Nanobody substitutions against a Myb/SANT-like domain

A tryptophan, set in a helix among leucines, lysines and asparagines, is the most distinctive residue of this site on a Myb/SANT-like DNA-binding domain-containing protein from Dreissena polymorpha. The site also takes in a loop between helices, and the binder is a 121-residue nanobody (VHH). Every structure and binding outcome here comes from prediction, and none has been measured.

Target sequence: MAEEAKCTKSKMFTSREVDIIVDFMKENASTMRSSHASAGPGAAQKVNQLWLSLVNSVNACGSGPRTLKQVKEKWRNIVRMII

Starting nanobody: QWQLVESGGGLVQAGGSLRLSCTASGFTGIIYYSGWYRQTAGNEREWVALITSLGNTNYADSVKGRFTISRDNAKNTVYLQMNSLKPEDTAVYYCTANFVNIGTLEDTTYWGQGTPVTVSS

In silico complex, binder last:
Amino acid sequence: MAEEAKCTKSKMFTSREVDIIVDFMKENASTMRSSHASAGPGAAQKVNQLWLSLVNSVNACGSGPRTLKQVKEKWRNIVRMII
Amino acid sequence: QWQLVESGGGLVQAGGSLRLSCTASGFTGIIYYSGWYRQTAGNEREWVALITSLGNTNYADSVKGRFTISRDNAKNTVYLQMNSLKPEDTAVYYCTANFVNIGTLEDTTYWGQGTPVTVSS
């Protein structure tokens, strides 16, 4: 029996969680932007491992669990606010 | 389809201890984290604890210092050791796990059916 996505809706990200995301992306965003097929062998795997690492870091110190989808969406929203 | 099966709930006096177990059945995928939520009647599920794929742990403030989450990868089992239990810990406890397909970067959250814990005063 599965719960619908509404039951897993995230709480607002804390300032510490946001700091973790921003600091990580300062080091890694260019690598993560270049993850299309023409980037060479293993590029997609490197990007996937970077996302896994970020999500683990966020979950190590947040106020509740964050899924990969939630962290990606938060980053997208942070980018919109900066640009 | 994967199943998460909780066990170890029951009735215990305040100040006592319980150990919950959550075993993943039929699962061989990638887990980003496992954890526990709890729910009282008429309320939304409240996060309790999580353990990441790298072994880092995090807890809700209300249980910090009393509850410990751990994992035995060989048994595909996550544990919640609950010490110094209080009547306000009375709830149905749900195991959860977040599974990710690395190739597609899609995740799915699975839930157990729940194990009741009653802490009498």

Residues are numbered sequentially along each chain, not by an antibody scheme. Each variant carries one substitution in the binder and is compared with the template, the best design so far.

Should L54D, in CDR2, go into the affinity-maturation round? The starting design has no reliable placement on the target, so L54 has no contacts to describe.

Yes; it seems to boost predicted binding greatly, and this variant becomes the template. D54 rests against the target's N56. A short polar side chain probably suits that amide neighbor better than a greasy leucine does.

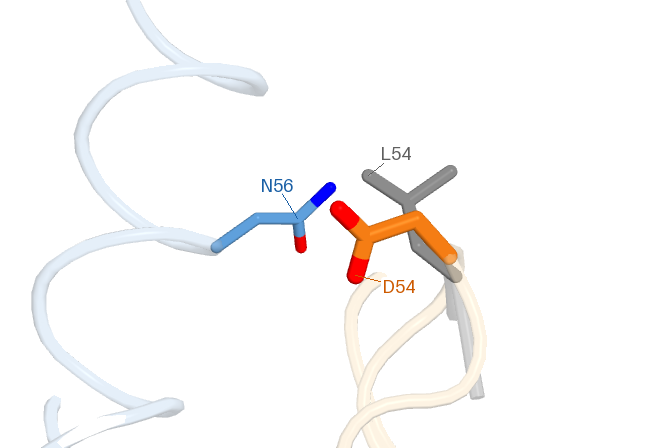
L54D beside target N56, with the old side chain in gray, the new one in orange and the target in blue. In every panel, a dashed line is a polar contact in that particular model; the discussion ignores those that don't recur across predictions.

Would the binder bind better or worse after D107N? In CDR3, D107 lies against target L68 and hydrogen-bonds to the backbone of target K69.

Far worse, the prediction says, so D107 stays. The variant has no dependable binding pose. Target L68 and K69 sit at the start of a helix, where exposed backbone NH groups favor a negative partner, and a neutral amide is probably a poor stand-in.

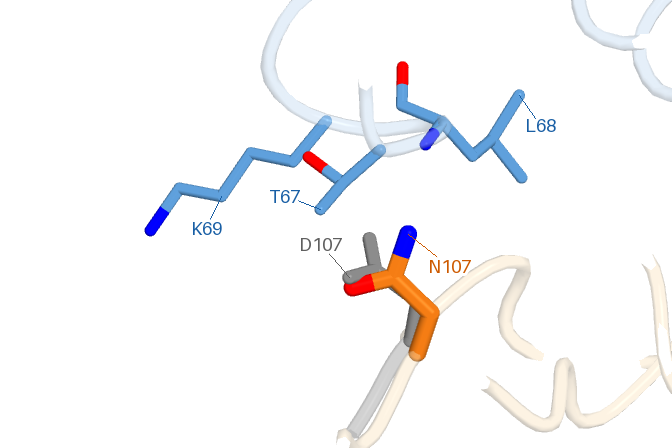
D107N with target T67, L68 and K69.

Does D54G, which removes the CDR2 side chain touching target N56, impair binding?

Yes, predicted binding is severely impaired, and the template keeps D54. The nanobody can no longer be placed with confidence. Losing the contact, loosening the loop with glycine, or both could be responsible.

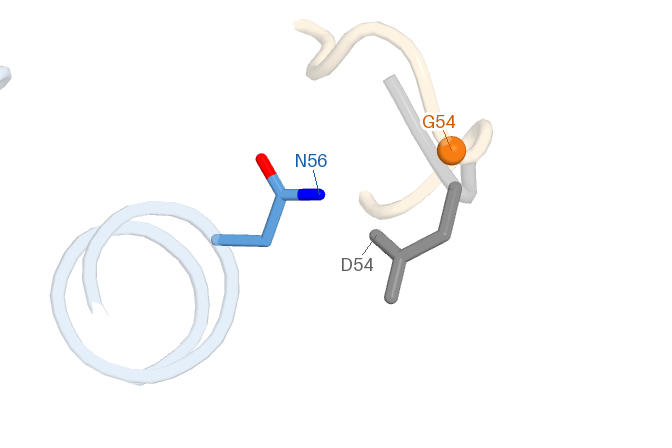
D54G with target N56.

How does N58M change affinity for the target? N58, in CDR2, hydrogen-bonds to the backbone of target N59, A60 and G62.

It lowers predicted affinity sharply, and N58 is retained. No convincing complex emerges. Methionine cannot reproduce the amide's hydrogen bonds, which likely hold CDR2 where the target's helix gives way to the loop.

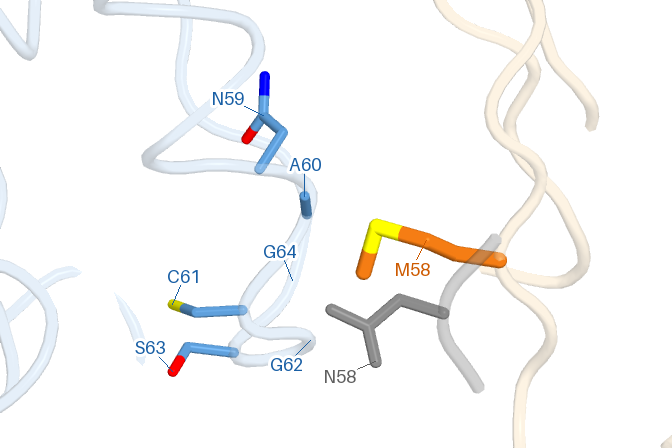
N58M with the target stretch from N59 to G64.

Should Y32L go into the maturation round? Y32, in CDR1, sits against target L52, V55 and L68.

Yes; it is predicted to boost binding, and it joins the template. L32 touches target L52 and V55. Nearby, binder V100 shifts from target L68 to L52, binder I102 also reaches L52, and binder L50 meets target G64. The smaller leucine may let the loops settle more closely around this hydrophobic patch.

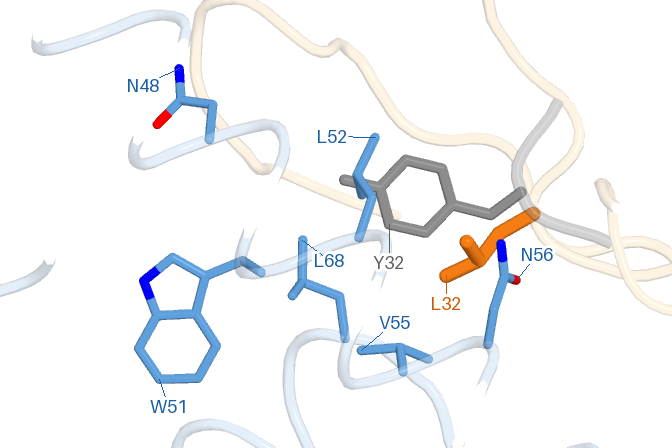
Y32L with target residues including W51, L52, V55 and L68.

Would the binder bind better or worse after L105F? In CDR3, L105 contacts target N48, W51, L68 and K72.

Better, by prediction, and F105 is carried forward. The ring keeps those partners and adds target L52. Binder N98 gains target T67, binder V100 returns from target L52 to L68, and binder D107 adds a hydrogen bond to the L68 backbone, although binder I102 loses its packing and backbone hydrogen bond with target N48. A broad aromatic face probably fills the space beside the tryptophan better than leucine does.

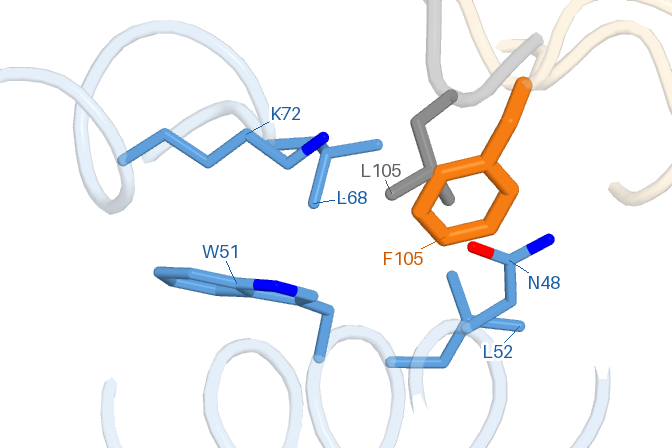
L105F with target N48, W51, L52, L68 and K72.

Does S34T impair binding? S34, in CDR1, makes no lasting contact with the target.

No; predicted binding is left about as it was, and the template is unchanged. T34 makes no lasting contact either, which may explain the tolerance. Binder T52 and Y110 pick up target N56 and A2, respectively, without evident benefit.

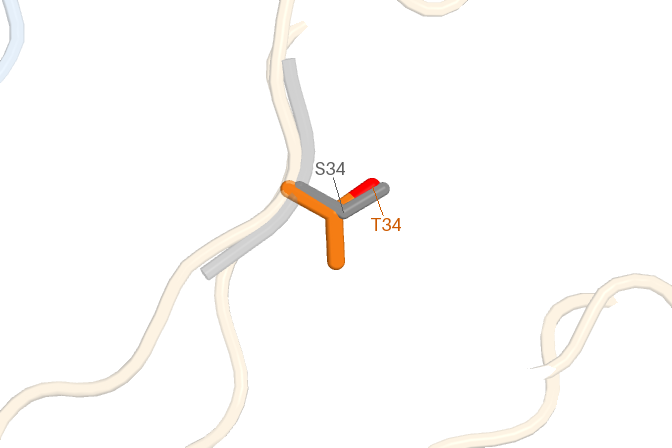
S34T, with no target residue near enough to be drawn.

How does D107K change affinity? In the template's CDR3, D107 leans on target L68 and hydrogen-bonds to the backbone of both L68 and K69.

Predicted affinity falls steeply, so D107 remains. The variant finds no trustworthy pose. Lysine's charged amine cannot accept those hydrogen bonds, and it is probably repelled by the positive end of the helix and by target K69.

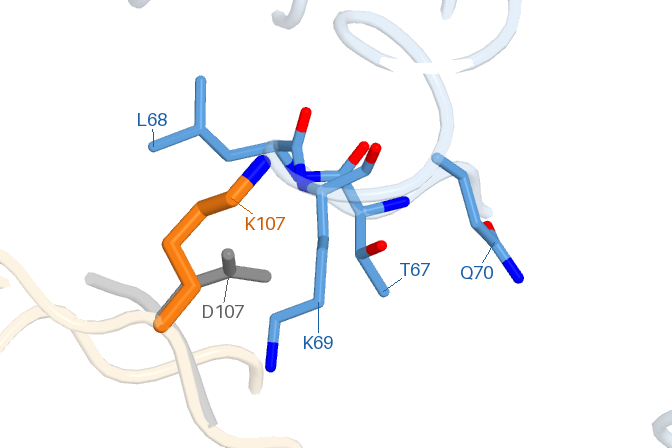
D107K laid onto the template's pose, with target T67, L68, K69 and Q70.

Should D107E go into the maturation round? It lengthens the acidic side chain that engages the backbone of target L68 and K69.

No; it seems to undermine modelled binding and is left out. E107 keeps the backbone hydrogen bonds and lies against target T67 and L68. However, binder L32 and V100 lose target L68, with L32 moving to target L52, and binder N98 loses target T67. The charge appears suitable, but the extra methylene may displace its neighbors.

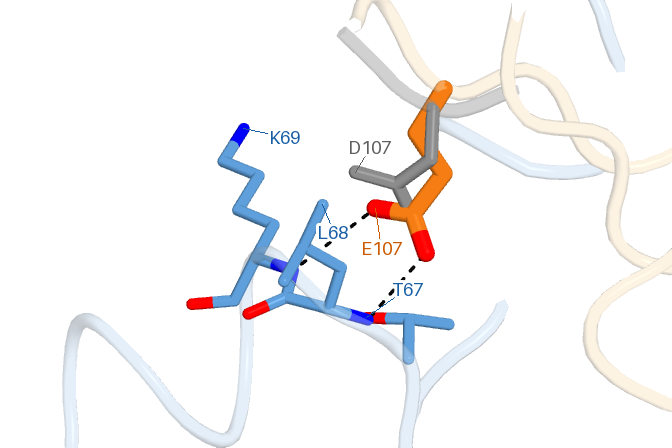
D107E with target T67, L68 and K69.

Would the binder bind better or worse after F105Y? This adds a hydroxyl to the CDR3 ring nestled among target N48, W51, L52, L68 and K72.

Neither; binding is expected to be similar, and F105 stays. Y105 touches only target N48 and L52, while binder L32 and V100 both gain L52. An aromatic ring here may matter more than its exact set of partners.

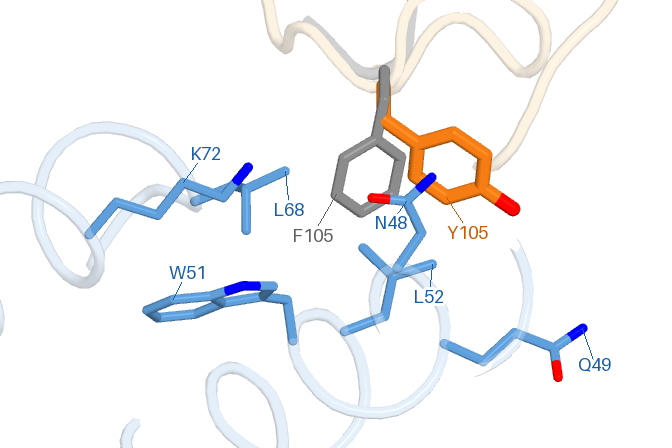
F105Y with target N48, Q49, W51, L52, L68 and K72.

Does N98H impair binding? N98, in CDR3, rests on target T67.

No; computed binding is left intact, though with no clear gain the template keeps N98. H98 holds T67 and adds a hydrogen bond to the backbone of target L68. Binder Y33 trades target T67 for N59 and R66, and binder L32 trades target L68 for L52. These gains and losses may roughly cancel.

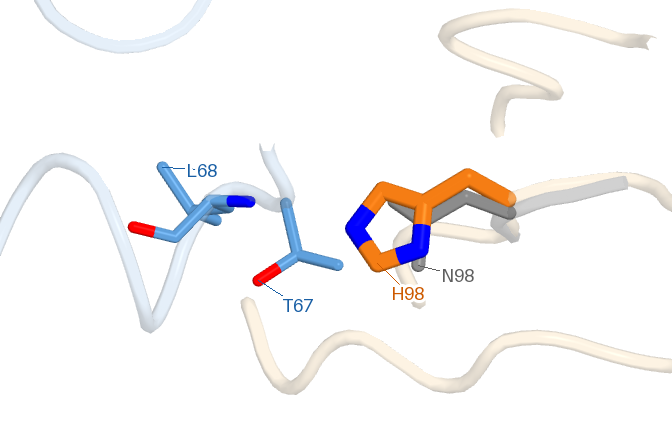
N98H with target T67 and L68.

How does D54G change affinity now that the template carries L32 and F105? In CDR2, D54 still lies against target N56.

It lowers predicted affinity, though less drastically than before, and is not adopted. G54 only grazes N56, and binder L50 loses target N59. Better packing elsewhere plausibly cushions the loss this time.

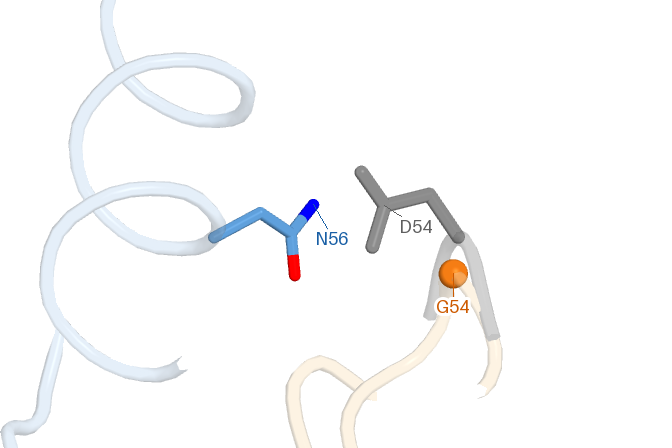
D54G beside target N56.

Should F105T go into the maturation round? It puts a small polar side chain in place of the CDR3 ring that meets target N48, W51, L52, L68 and K72.

No; it is predicted to weaken binding, so F105 is kept. T105 touches target N48 and hydrogen-bonds to K72, but no longer reaches W51, L52 or L68. The new bond apparently cannot repay the lost hydrophobic packing.

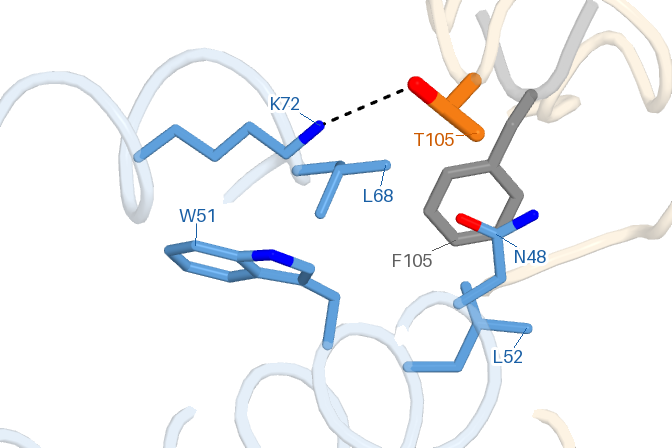
F105T with target N48, W51, L52, L68 and K72.

Would the binder bind better or worse after F105K? Here a flexible, charged chain replaces the same ring beside target W51, L52, L68 and K72.

Far worse, according to the prediction, and the template stands. K105 contacts only target N48. It probably pays both for abandoning the hydrophobic patch and for bringing a positive charge near target K72.

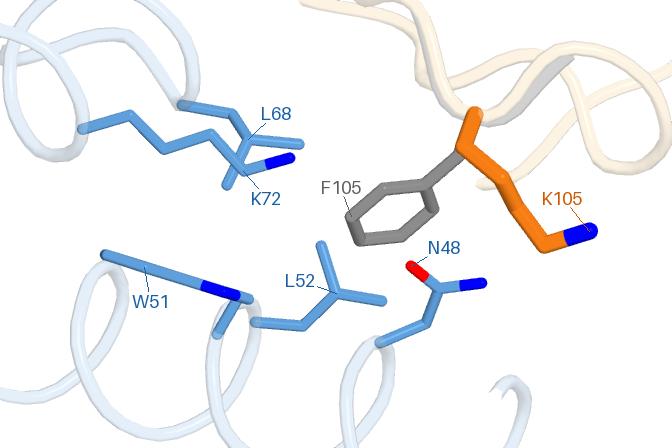
F105K with target N48, W51, L52, L68 and K72.

Does N98Y, which enlarges the CDR3 residue resting on target T67, impair binding?

Yes, modelled binding is badly impaired, and N98 stays. Y98 touches T67 and hydrogen-bonds to the backbone of target L68. Binder L32 and V100 lose L68, L32 gains target L52 and N56, and binder Y33 moves from target T67 to N59. Much of this also happens with the tolerated histidine, so the contacts do not explain so large a drop. Tyrosine may simply be too bulky.

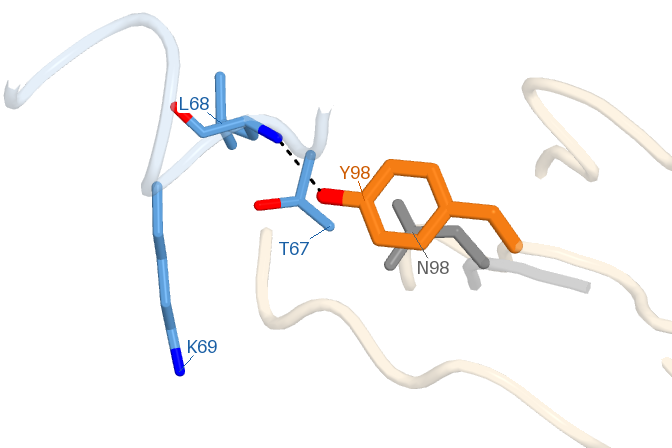
N98Y with target T67, L68 and K69.

How does D54N change affinity? It removes the charge from the CDR2 residue next to target N56 while keeping its shape.

It probably leaves affinity unchanged, going by the prediction, and D54 remains in the template. N54 touches N56 as aspartate does. Taken with leucine and glycine, this suggests that the position needs a short polar side chain but not a charge.

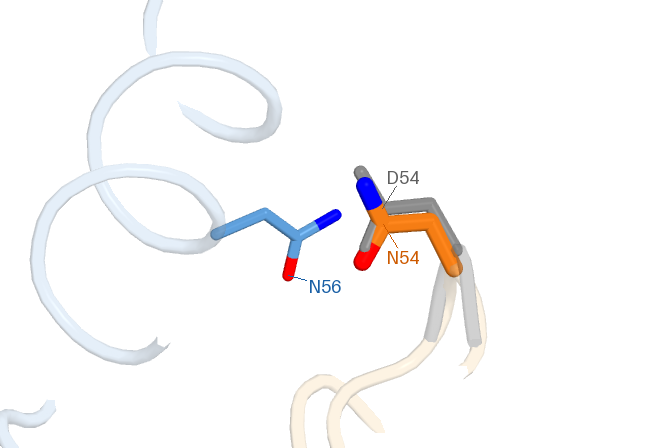
D54N with target N56.

Should N58H go into the maturation round? In the present template, N58 of CDR2 hydrogen-bonds to the backbone of target N59.

No; it seems to undermine predicted binding and is set aside. H58 rests on target A60 without that hydrogen bond. Binder T52 also loses target N59, and binder N56 loses target A60. Although histidine is polar, its ring probably cannot match the amide's geometry.

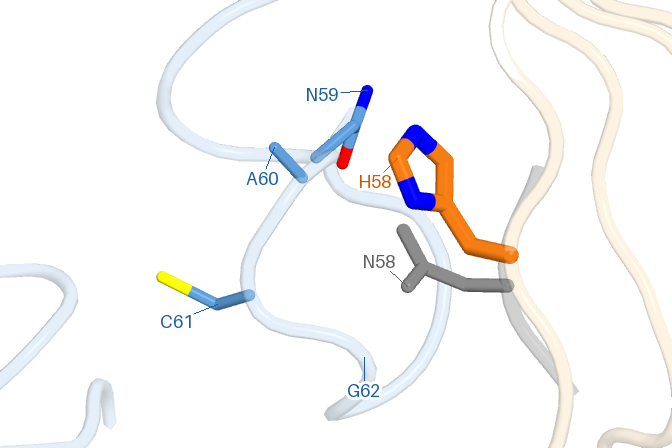
N58H with target N59, A60, C61 and G62.

The best design overall carries L54D, Y32L and L105F. It ranks far above the start, and its interface is predicted with confidence.

Final nanobody: QWQLVESGGGLVQAGGSLRLSCTASGFTGIILYSGWYRQTAGNEREWVALITSDGNTNYADSVKGRFTISRDNAKNTVYLQMNSLKPEDTAVYYCTANFVNIGTFEDTTYWGQGTPVTVSS

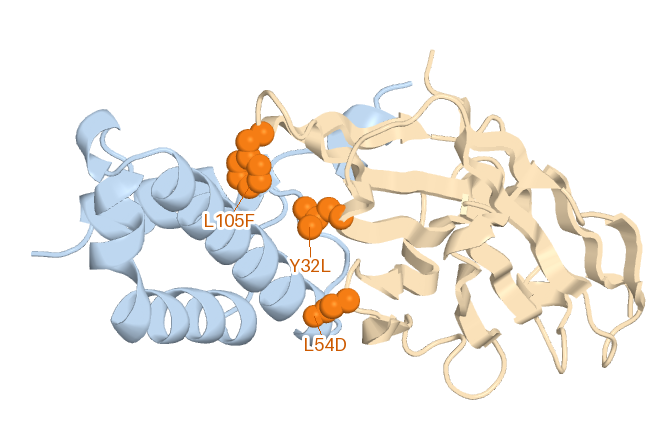
The whole final complex, with the target in pale blue, the binder in pale orange and the side chains that differ from the start as orange spheres.

The predictions favor a binder that covers the target's hydrophobic patch of W51, L52, V55 and L68. That calls for an aromatic ring at binder position 105, either phenylalanine or tyrosine, and leucine over tyrosine at 32. They also favor closely fitted polar residues: aspartate at 107 for the backbone of target L68 and K69, asparagine at 58 for the backbone of target N59, and aspartate or asparagine at 54 beside target N56. Position 98 accepts asparagine or histidine, and 34 accepts serine or threonine. In the model, binder Y33, Y37, W47 and L50 gather around target P65, and binder R45 forms a salt bridge with target E4, but no variant tests these positions.

The substitutions to avoid, by the same predictions, are lysine at binder position 105 or 107, threonine at 105, a neutral amide or longer acid at 107, methionine or histidine at 58, glycine or leucine at 54, and tyrosine at 98.